# Designing a minibinder for a DjlA N-terminal domain

The target is a co-chaperone DjlA N-terminal domain-containing protein from *Sandaracinus amylolyticus*, and the sequence used here may be a single domain of it. The binding site is a largely helical surface with an adjoining loop, where aromatic side chains lie among many charged ones. All the structures and outcomes described here are computed predictions, and none comes from experiment.

Target sequence: MDFTQLNPQERLALAALVRTMLRLDRSYSSEESERLHAIAEELGDPEAFWEAIERAAQSVTNERELEAVTRGVTRPESRELMLDVLESVAAAEVESSAELKMLADLRALWNMPAPA

Starting binder, 86 residues: SNITVEKVNQNEEGANYVVLIPAPAEKAEEIARVLKEQGRSFLRVSSPGARMVKFVVYTDEEGARELRREMKEKYGVIAVIERLNR

Computed backbone of the complex, before any changes:
Amino acid sequence: MDFTQLNPQERLALAALVRTMLRLDRSYSSEESERLHAIAEELGDPEAFWEAIERAAQSVTNERELEAVTRGVTRPESRELMLDVLESVAAAEVESSAELKMLADLRALWNMPAPA
Amino acid sequence: SNITVEKVNQNEEGANYVVLIPAPAEKAEEIARVLKEQGRSFLRVSSPGARMVKFVVYTDEEGARELRREMKEKYGVIAVIERLNR
């Protein structure tokens, strides 16, 4: 499954979640930039991915809005893709307790088991 | 793998903001030239065959707002401003 198979609401949710994770440490280092670029390429449509990030910055501006778009993601395969992407973004940074909590809260919201 | 990060005028001292510029590849060389002429500190992130080149520009708040406006007005590119953890 790749980014192009997500519907518009799912794309917005993924972009908002990625943006939120990046803002937890706000480092924007060269290492983080390399990994995020690789993720955008692996998702299959880097232009669409970056457009979604831009939209998220404009339309998902607080925790309440983030929760709303996240709850709107209901397909199991979309949830799996998004967790894989977010775990890859977290791995590009030094994982913090805030990033681990964000991932755990998301798994709990979506009734998904913790990874092994 | 194939990803290249070019660091230009890398001086992050005093910068409290980044401007994230997702540029179409066909505009990337001109945008890079403009950033260099302005004396900006930035990363250019690209890979062979990619349709998009990402710029990460380190600046203060006023410099960020000016750059975001310029990218939209001159190139039709919507840039994102983020605060650094400092």
């Amino acid at each position: 499954m790749d980014f192009t198979q997500l519907n518009p609401q799912e794309r917005l949710a993924l972009a908002a979640l990625v943006r939120t994770m990046l803002r937890l440490d706000r480092s924007y280092s060269s290492e983080e930039s390399e990994r995020l670029h690789a993720i955008a390429e692996e998702l299959g449509d880097p232009e669409a991915f970056w457009e979604a990030i831009e939209r998220a910055a404009q339309s998902v501006t607080n925790e309440r809005e983030l929760e709303a778009v996240t709850r709107g993601v209901t397909r199991p395969e979309s949830r799996e893709l998004m967790l894989d992407v977010l775990e890859s973004v977290a791995a590009a940074e030094v994982e913090s307790s805030a990033e681990l909590k964000m991932l755990a809260d998301l798994r709990a919201l979506w009734n998904m088991p913790a990874p092994a | 793998s194939n990803i290249t990060v070019e660091k230009v005028n890398q001086n992050e001292e005093g910068a409290n903001y980044v401007v994230l510029i997702p540029a179409p590849a066909e505009k990337a060389e001109e945008i890079a030239r403009v950033l260099k002429e302005q004396g900006r500190s930035f990363l250019r992130v690209s890979s062979p065959g990619a349709r998009m080149v990402k710029f990460v520009v380190y600046t203060d708040e006023e410099g960020a707002r000016e750059l975001r406006r310029e990218m939209k007005e001159k190139y039709g590119v919507i840039a994102v401003i983020e605060r650094l953890n400092r």

The binder lays its β-strands and their loops across the site. At one edge, its Ile3, Val5 and Val45 meet the target helix carrying Ser33, Glu34 and His37. Its Pro22, Met52 and Lys54 face the helix carrying Glu47 and Trp50, and its C-terminal segment runs beside the target loop around Arg26 and Tyr28.

Each mutant carries one swap in the binder and is compared with the parent, meaning the best design up to that point.

## The strands facing the target helices

The first mutant, M52R, replaces a methionine on strand 4 that rests against target Glu47. Predicted binding is much weaker, and the model cannot place the binder with confidence. An arginine beside a glutamate looks attractive, but a contact with glutamate can also involve its methylene groups. Methionine may supply a nonpolar surface that a charged group cannot replace.

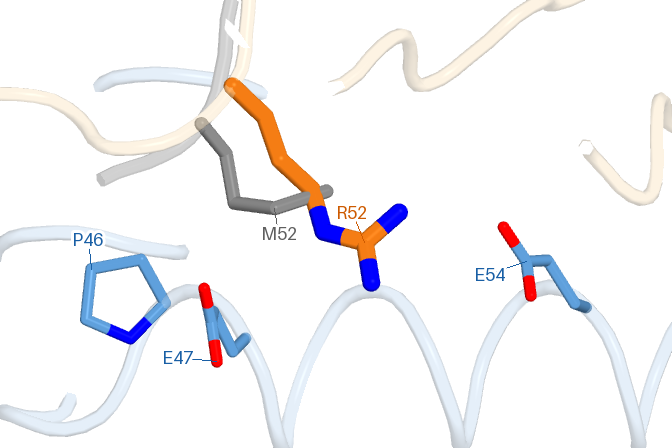
M52R near target Pro46, Glu47 and Glu54, with the old side chain in gray, the new one in orange and target residues in blue. Throughout, dashed lines are the polar contacts of just the one model drawn; the discussion ignores those that don't recur across predictions.

K7M removes the charge from a strand 1 lysine that only grazes target Ser30. The swap is predicted to be strongly deleterious, leaving no reliable binding mode. So faint a contact does not explain the loss, although an exposed position beside a serine may suit a polar residue.

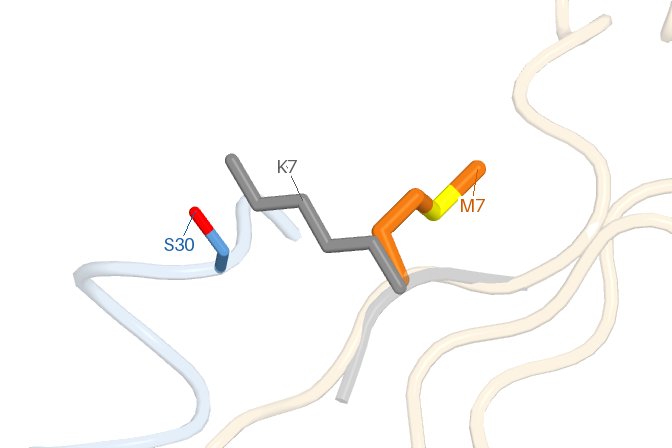
K7M overlaid on the parent's pose, with target Ser30.

On strand 3, Ser46 makes marginal contact with target His37, and S46D gives it a carboxylate. This mutant is predicted to bind far more weakly, and its position on the target is uncertain. Serine's neighbors Val45 and Ser47 both engage His37, so a larger, charged residue between them could disturb their fit.

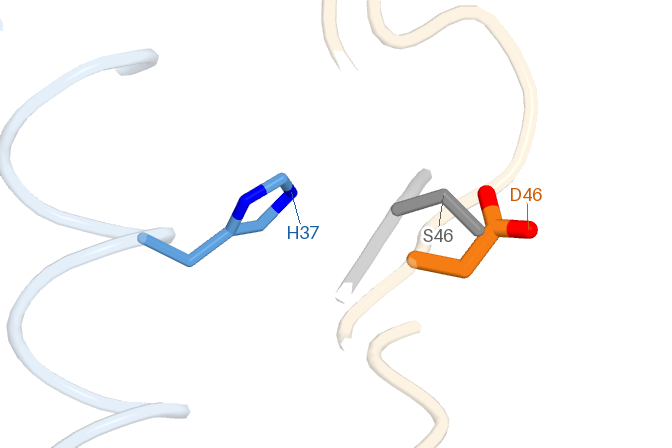
S46D beside target His37.

P22S changes a strand 2 proline that lies against target Trp50 and Glu54. Predicted binding falls sharply, with no dependable arrangement of the complex. Proline rings pack well against aromatic side chains and also restrain the backbone. Serine probably gives up both advantages.

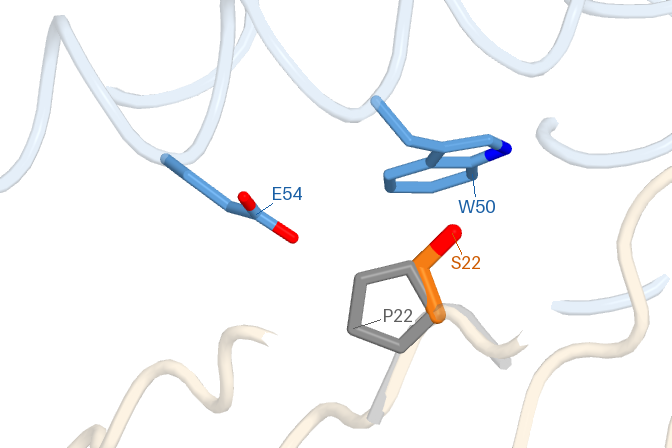
P22S superimposed on the parent's pose, with target Trp50 and Glu54.

## Around target Tyr28

Binder Tyr58, on strand 4, forms a hydrogen bond with the backbone of target Tyr28. Y58W enlarges its ring and removes its hydroxyl. Predicted binding is weaker. The tryptophan leans on Tyr28 without making the hydrogen bond, and binder Asn85 loses its hydrogen bonds to the backbone of target Asp25 and Arg26. Binder Lys7 gains one to target Ser30, evidently too little to compensate. The likely lesson is that this loop rewards well-placed polar groups more than extra aromatic surface.

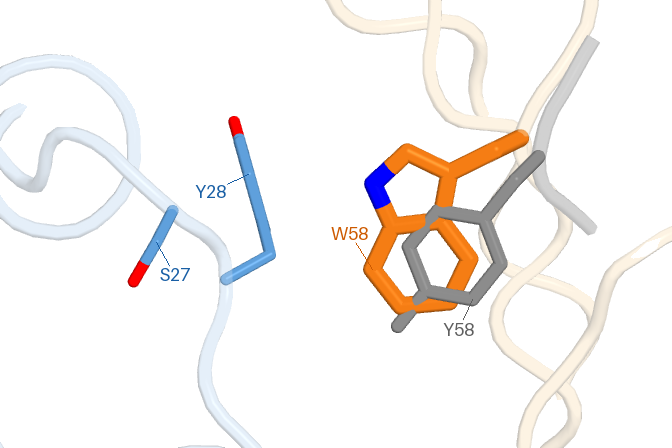
Y58W next to target Ser27 and Tyr28.

## The binder's N-terminal segment

Ile3 sits in a binder loop and nestles against target Glu34, His37 and Ala38. I3F keeps it hydrophobic but makes it aromatic. The predicted effect is severely deleterious, and the binder no longer docks convincingly. A broad, rigid ring may fit poorly on a patch of helix that accommodates a compact, branched side chain.

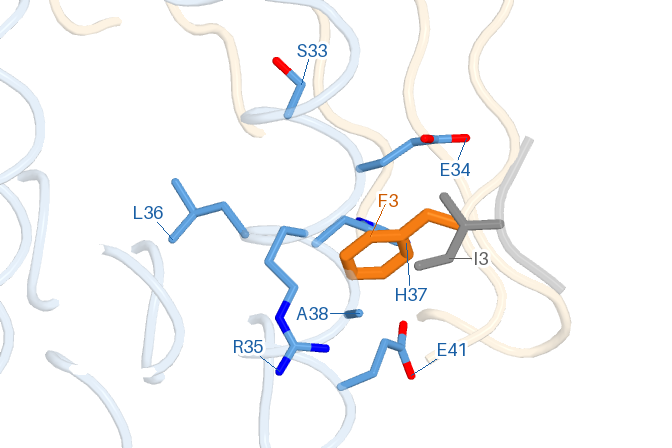
I3F laid onto the parent's pose, with target residues Ser33 through Ala38 and Glu41.

Nearby on strand 1, Val5 also touches target Glu34. The V5N mutant has much weaker predicted binding and no well-defined placement. Valine favors β-strands and can cover the aliphatic part of a glutamate. Asparagine does neither well, so both the strand and the contact may suffer.

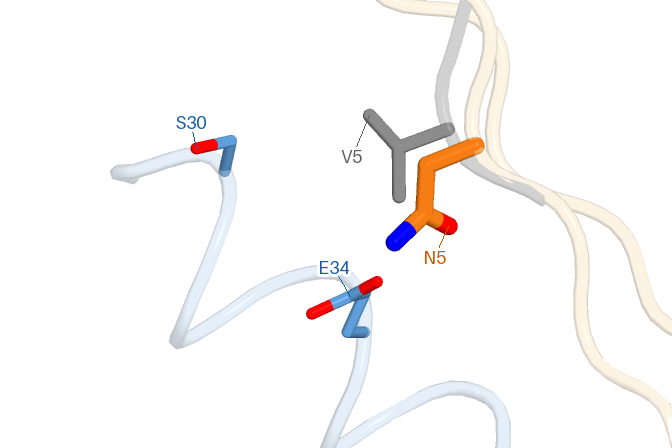
V5N overlaid on the parent's pose, with target Ser30 and Glu34.

Q10M alters a loop glutamine that has no persistent contact with the target. It is predicted to be highly deleterious, and the model settles on no trustworthy complex. The interface contacts offer no explanation, though an effect on the binder's own loop is possible.

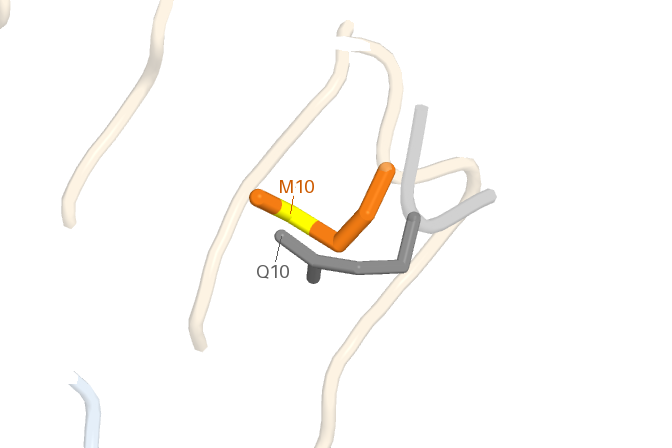
Q10M, with no target residue near enough to be drawn.

## Beside target Asp45 and Glu47

M52N puts a short, neutral amide in place of the methionine that lies against target Glu47. Predicted binding is far weaker, and the docking is uncertain. Arginine and asparagine differ in length and charge, but both are polar. Their shared result suggests that methionine's nonpolar character matters here.

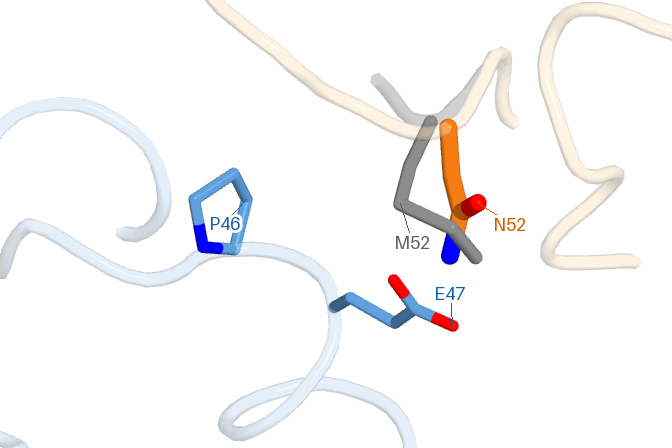
M52N superimposed on the parent's pose, with target Pro46 and Glu47.

The adjacent loop residue, binder Arg51, forms salt bridges with target Asp45 and Glu47. R51K retains the positive charge on a smaller end group. This swap is predicted to be beneficial, and the mutant becomes the parent. Lys51 loses the salt bridges and merely brushes target Glu41, so its own contacts do not account for the gain. Exposed salt bridges often contribute little because water competes for both partners, and releasing these may let the loop settle more favorably.

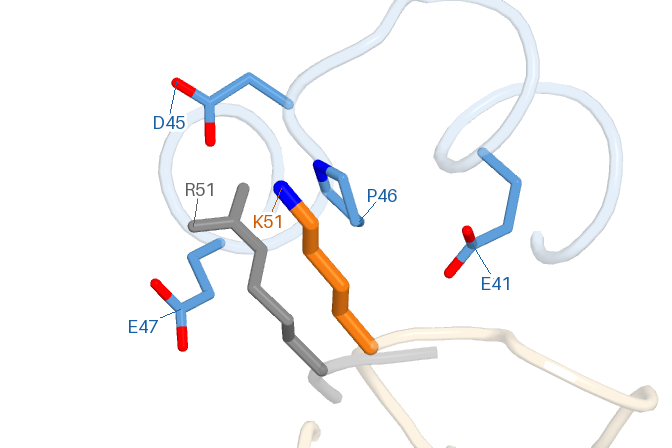
R51K with target Glu41, Asp45, Pro46 and Glu47.

## Strand 5 and the neighboring surface

In the new parent, Arg83 on strand 5 makes only light contact with target Arg26 and Tyr28. R83P removes its charge and constrains its backbone. Predicted binding is weaker, even though the proline sits against target Arg23 and Arg26. Proline lacks a backbone NH and fits poorly in most strands, which may outweigh the added packing.

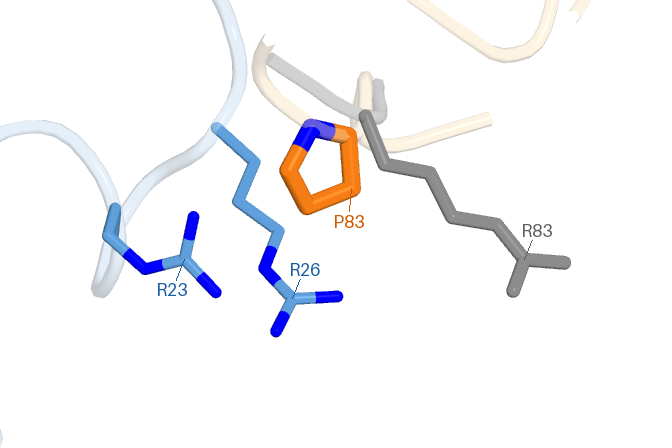
R83P near target Arg23 and Arg26.

M52R is now made in the Lys51 background, where the methionine touches target Pro46 as well as Glu47. The swap is predicted to be strongly deleterious here too, with no credible docked structure. Changing the neighbor has not made arginine acceptable, and the contact with a proline ring fits the inference that position 52 needs a nonpolar side chain.

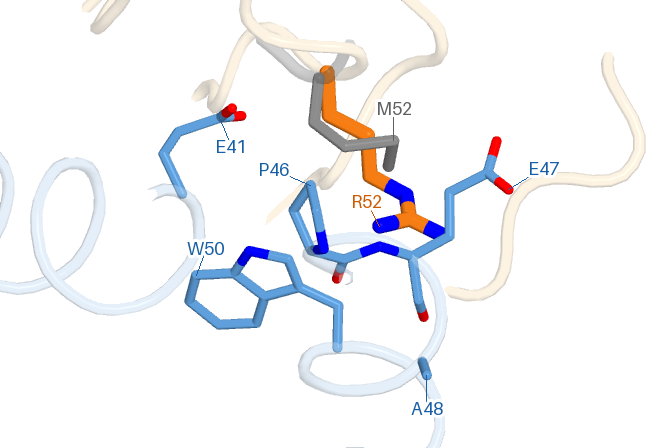
M52R laid onto the parent's pose, with target Glu41, Pro46, Glu47, Ala48 and Trp50.

R68Y places an aromatic ring on the binder's second helix, where the arginine has no lasting contact with the target. Predicted binding drops steeply, and the binder's placement becomes unreliable. No lost contact explains this. The arginine might support the helix or offer general charge complementarity to an acidic target.

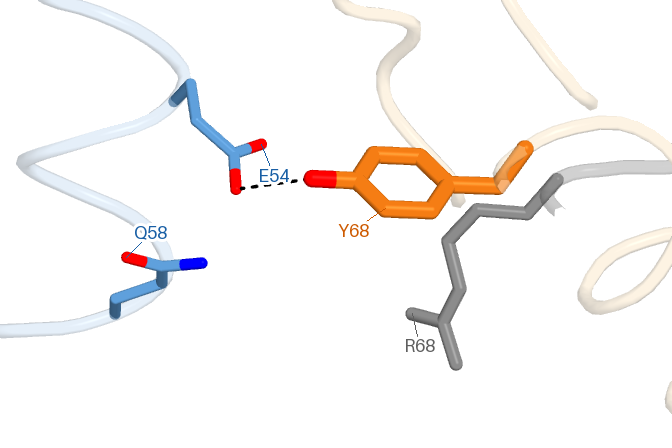
R68Y with target Glu54 and Gln58.

## Beside target His37

S46K puts a long, positive side chain where binder Ser46 just reaches target His37. This mutant is predicted to bind much more weakly, and the model finds no secure position for it. Aspartate and lysine both fare badly here, so the sign of the charge is unlikely to be the issue. The position probably prefers a small, uncharged residue.

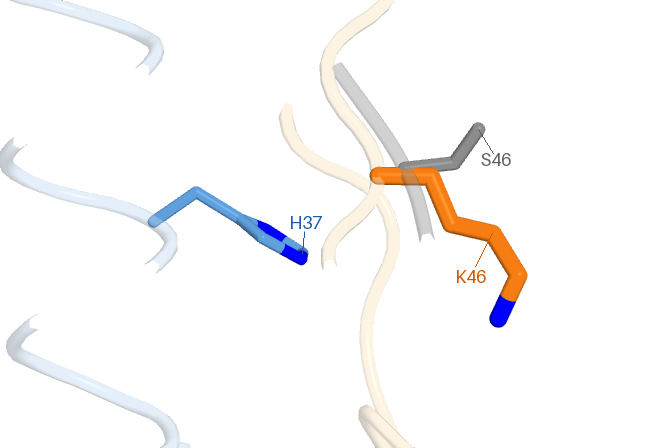
S46K overlaid on the parent's pose, with target His37.

## The binder's C-terminal loop

Binder Asn85 hydrogen-bonds to the backbone of target Asp25, pairs its own backbone with that of Arg26, and also rests against Arg26. N85T substitutes another small polar residue. Predicted binding is far weaker, and the complex is poorly defined. Threonine's shorter reach and β-branching may keep it from reproducing asparagine's geometry.

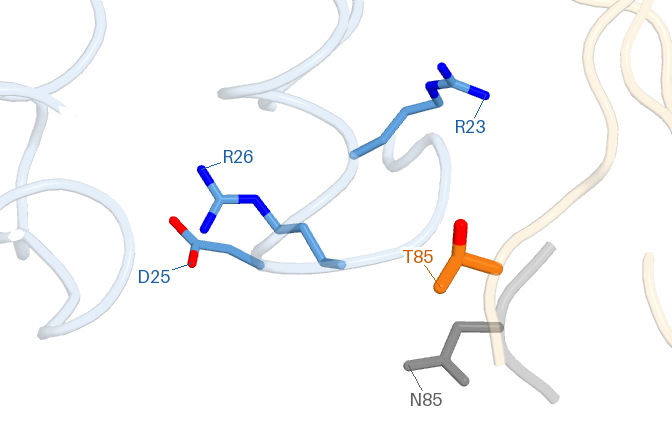
N85T with target Arg23, Asp25 and Arg26.

N85R offers the same target residues, Asp25 and Arg26, a long cationic side chain. It is predicted to be strongly deleterious and yields no convincing binding mode. Asparagine's bond is to the backbone of Asp25, so the acidic side chain need not be an available partner. Arginine may overshoot that backbone while bringing like charge close to Arg26.

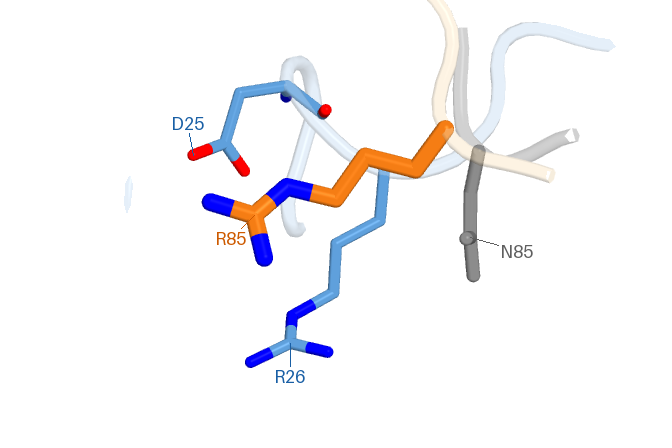
N85R beside target Asp25 and Arg26.

N85W replaces the hydrogen-bonding amide at this position with a large indole. The predicted loss of binding is large. Tryptophan still lies against target Arg26, but the hydrogen bonds to Asp25 and Arg26 are gone. Together, these swaps suggest that asparagine's size and shape hold the binder's tail in register with the target loop, and that packing alone is a poor substitute.

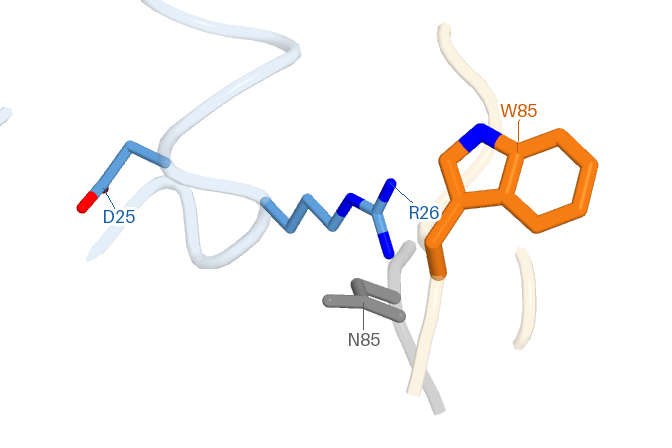
N85W beside target Asp25 and Arg26.

## Between target His37 and Trp50

Binder Lys54, on strand 4, lies against target Trp50 and makes no salt bridge to the target. K54L exchanges it for a branched hydrocarbon. Predicted binding is much stronger, and the swap is carried forward.

Leu54 contacts target Leu36 and His37 as well as Trp50, bridging the two helices. Binder Leu20 now reaches Trp50 too, while Lys51 gains a backbone hydrogen bond to target Glu41 and packing against Pro46. At the edge, binder Val5 and Leu43 lose contact with target Ser30. Leucine probably fills a hydrophobic recess without the cost of partly burying a charge, letting the surrounding residues seat more closely.

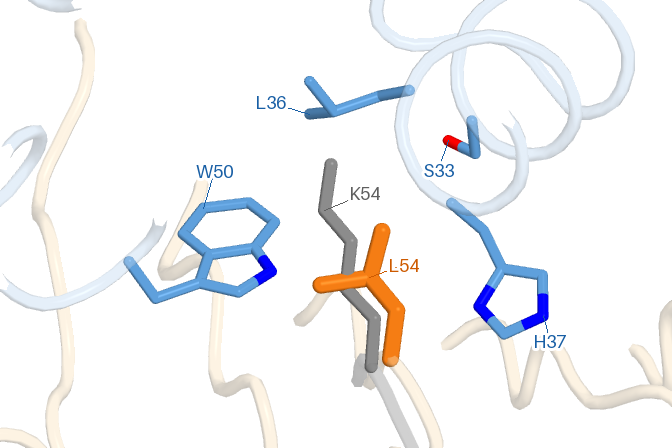
K54L among target Ser33, Leu36, His37 and Trp50.

## What the target wants from a binder

The best design overall combines R51K and K54L. Its predicted binding is much stronger than that of the starting binder, and its interface is modelled with confidence.

Final sequence: SNITVEKVNQNEEGANYVVLIPAPAEKAEEIARVLKEQGRSFLRVSSPGAKMVLFVVYTDEEGARELRREMKEKYGVIAVIERLNR

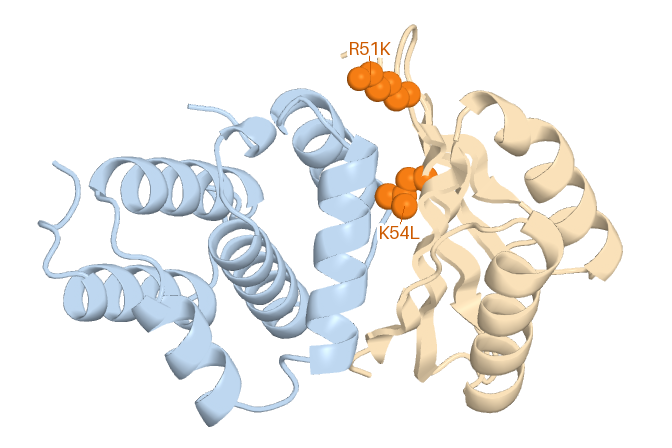
The final complex, with the target in pale blue, the binder in pale orange and the side chains that differ from the start as orange spheres.

The predictions favor a nonpolar center. Binder Leu54 occupies the space among target Leu36, His37 and Trp50, with Leu20, Pro22 and Ile78 also covering Trp50. Met52 lies over target Pro46 and Glu47, and lysine is preferred to arginine at binder position 51, where the backbone bonds to target Glu41.

Along the target helix bearing Glu34 and His37, the model favors compact aliphatic residues at binder positions 3 and 5 and a small serine at 46. Binder Val45 and Ser47 complete the contact with His37, though neither was varied.

At the target loop, the predictions favor precise hydrogen bonding: binder Tyr58 to the backbone of Tyr28, and binder Asn85 backbone to backbone with Arg26. Binder Val18, Leu20 and Leu84 surround Tyr28, and Glu82 forms salt bridges with target Arg19 and Arg23, although these positions too are untested.

The computed outcomes argue against polar replacements at binder positions 5, 22 and 52, charge at 46, bulkier aromatics at 3, 58 and 85, and proline at 83. They also caution against assuming that binder residues with little or no target contact, such as Lys7, Gln10 and Arg68, are free to change. On this charged surface, close nonpolar fit and hydrogen bonds to the target's backbone appear to count for more than placing opposite charges side by side.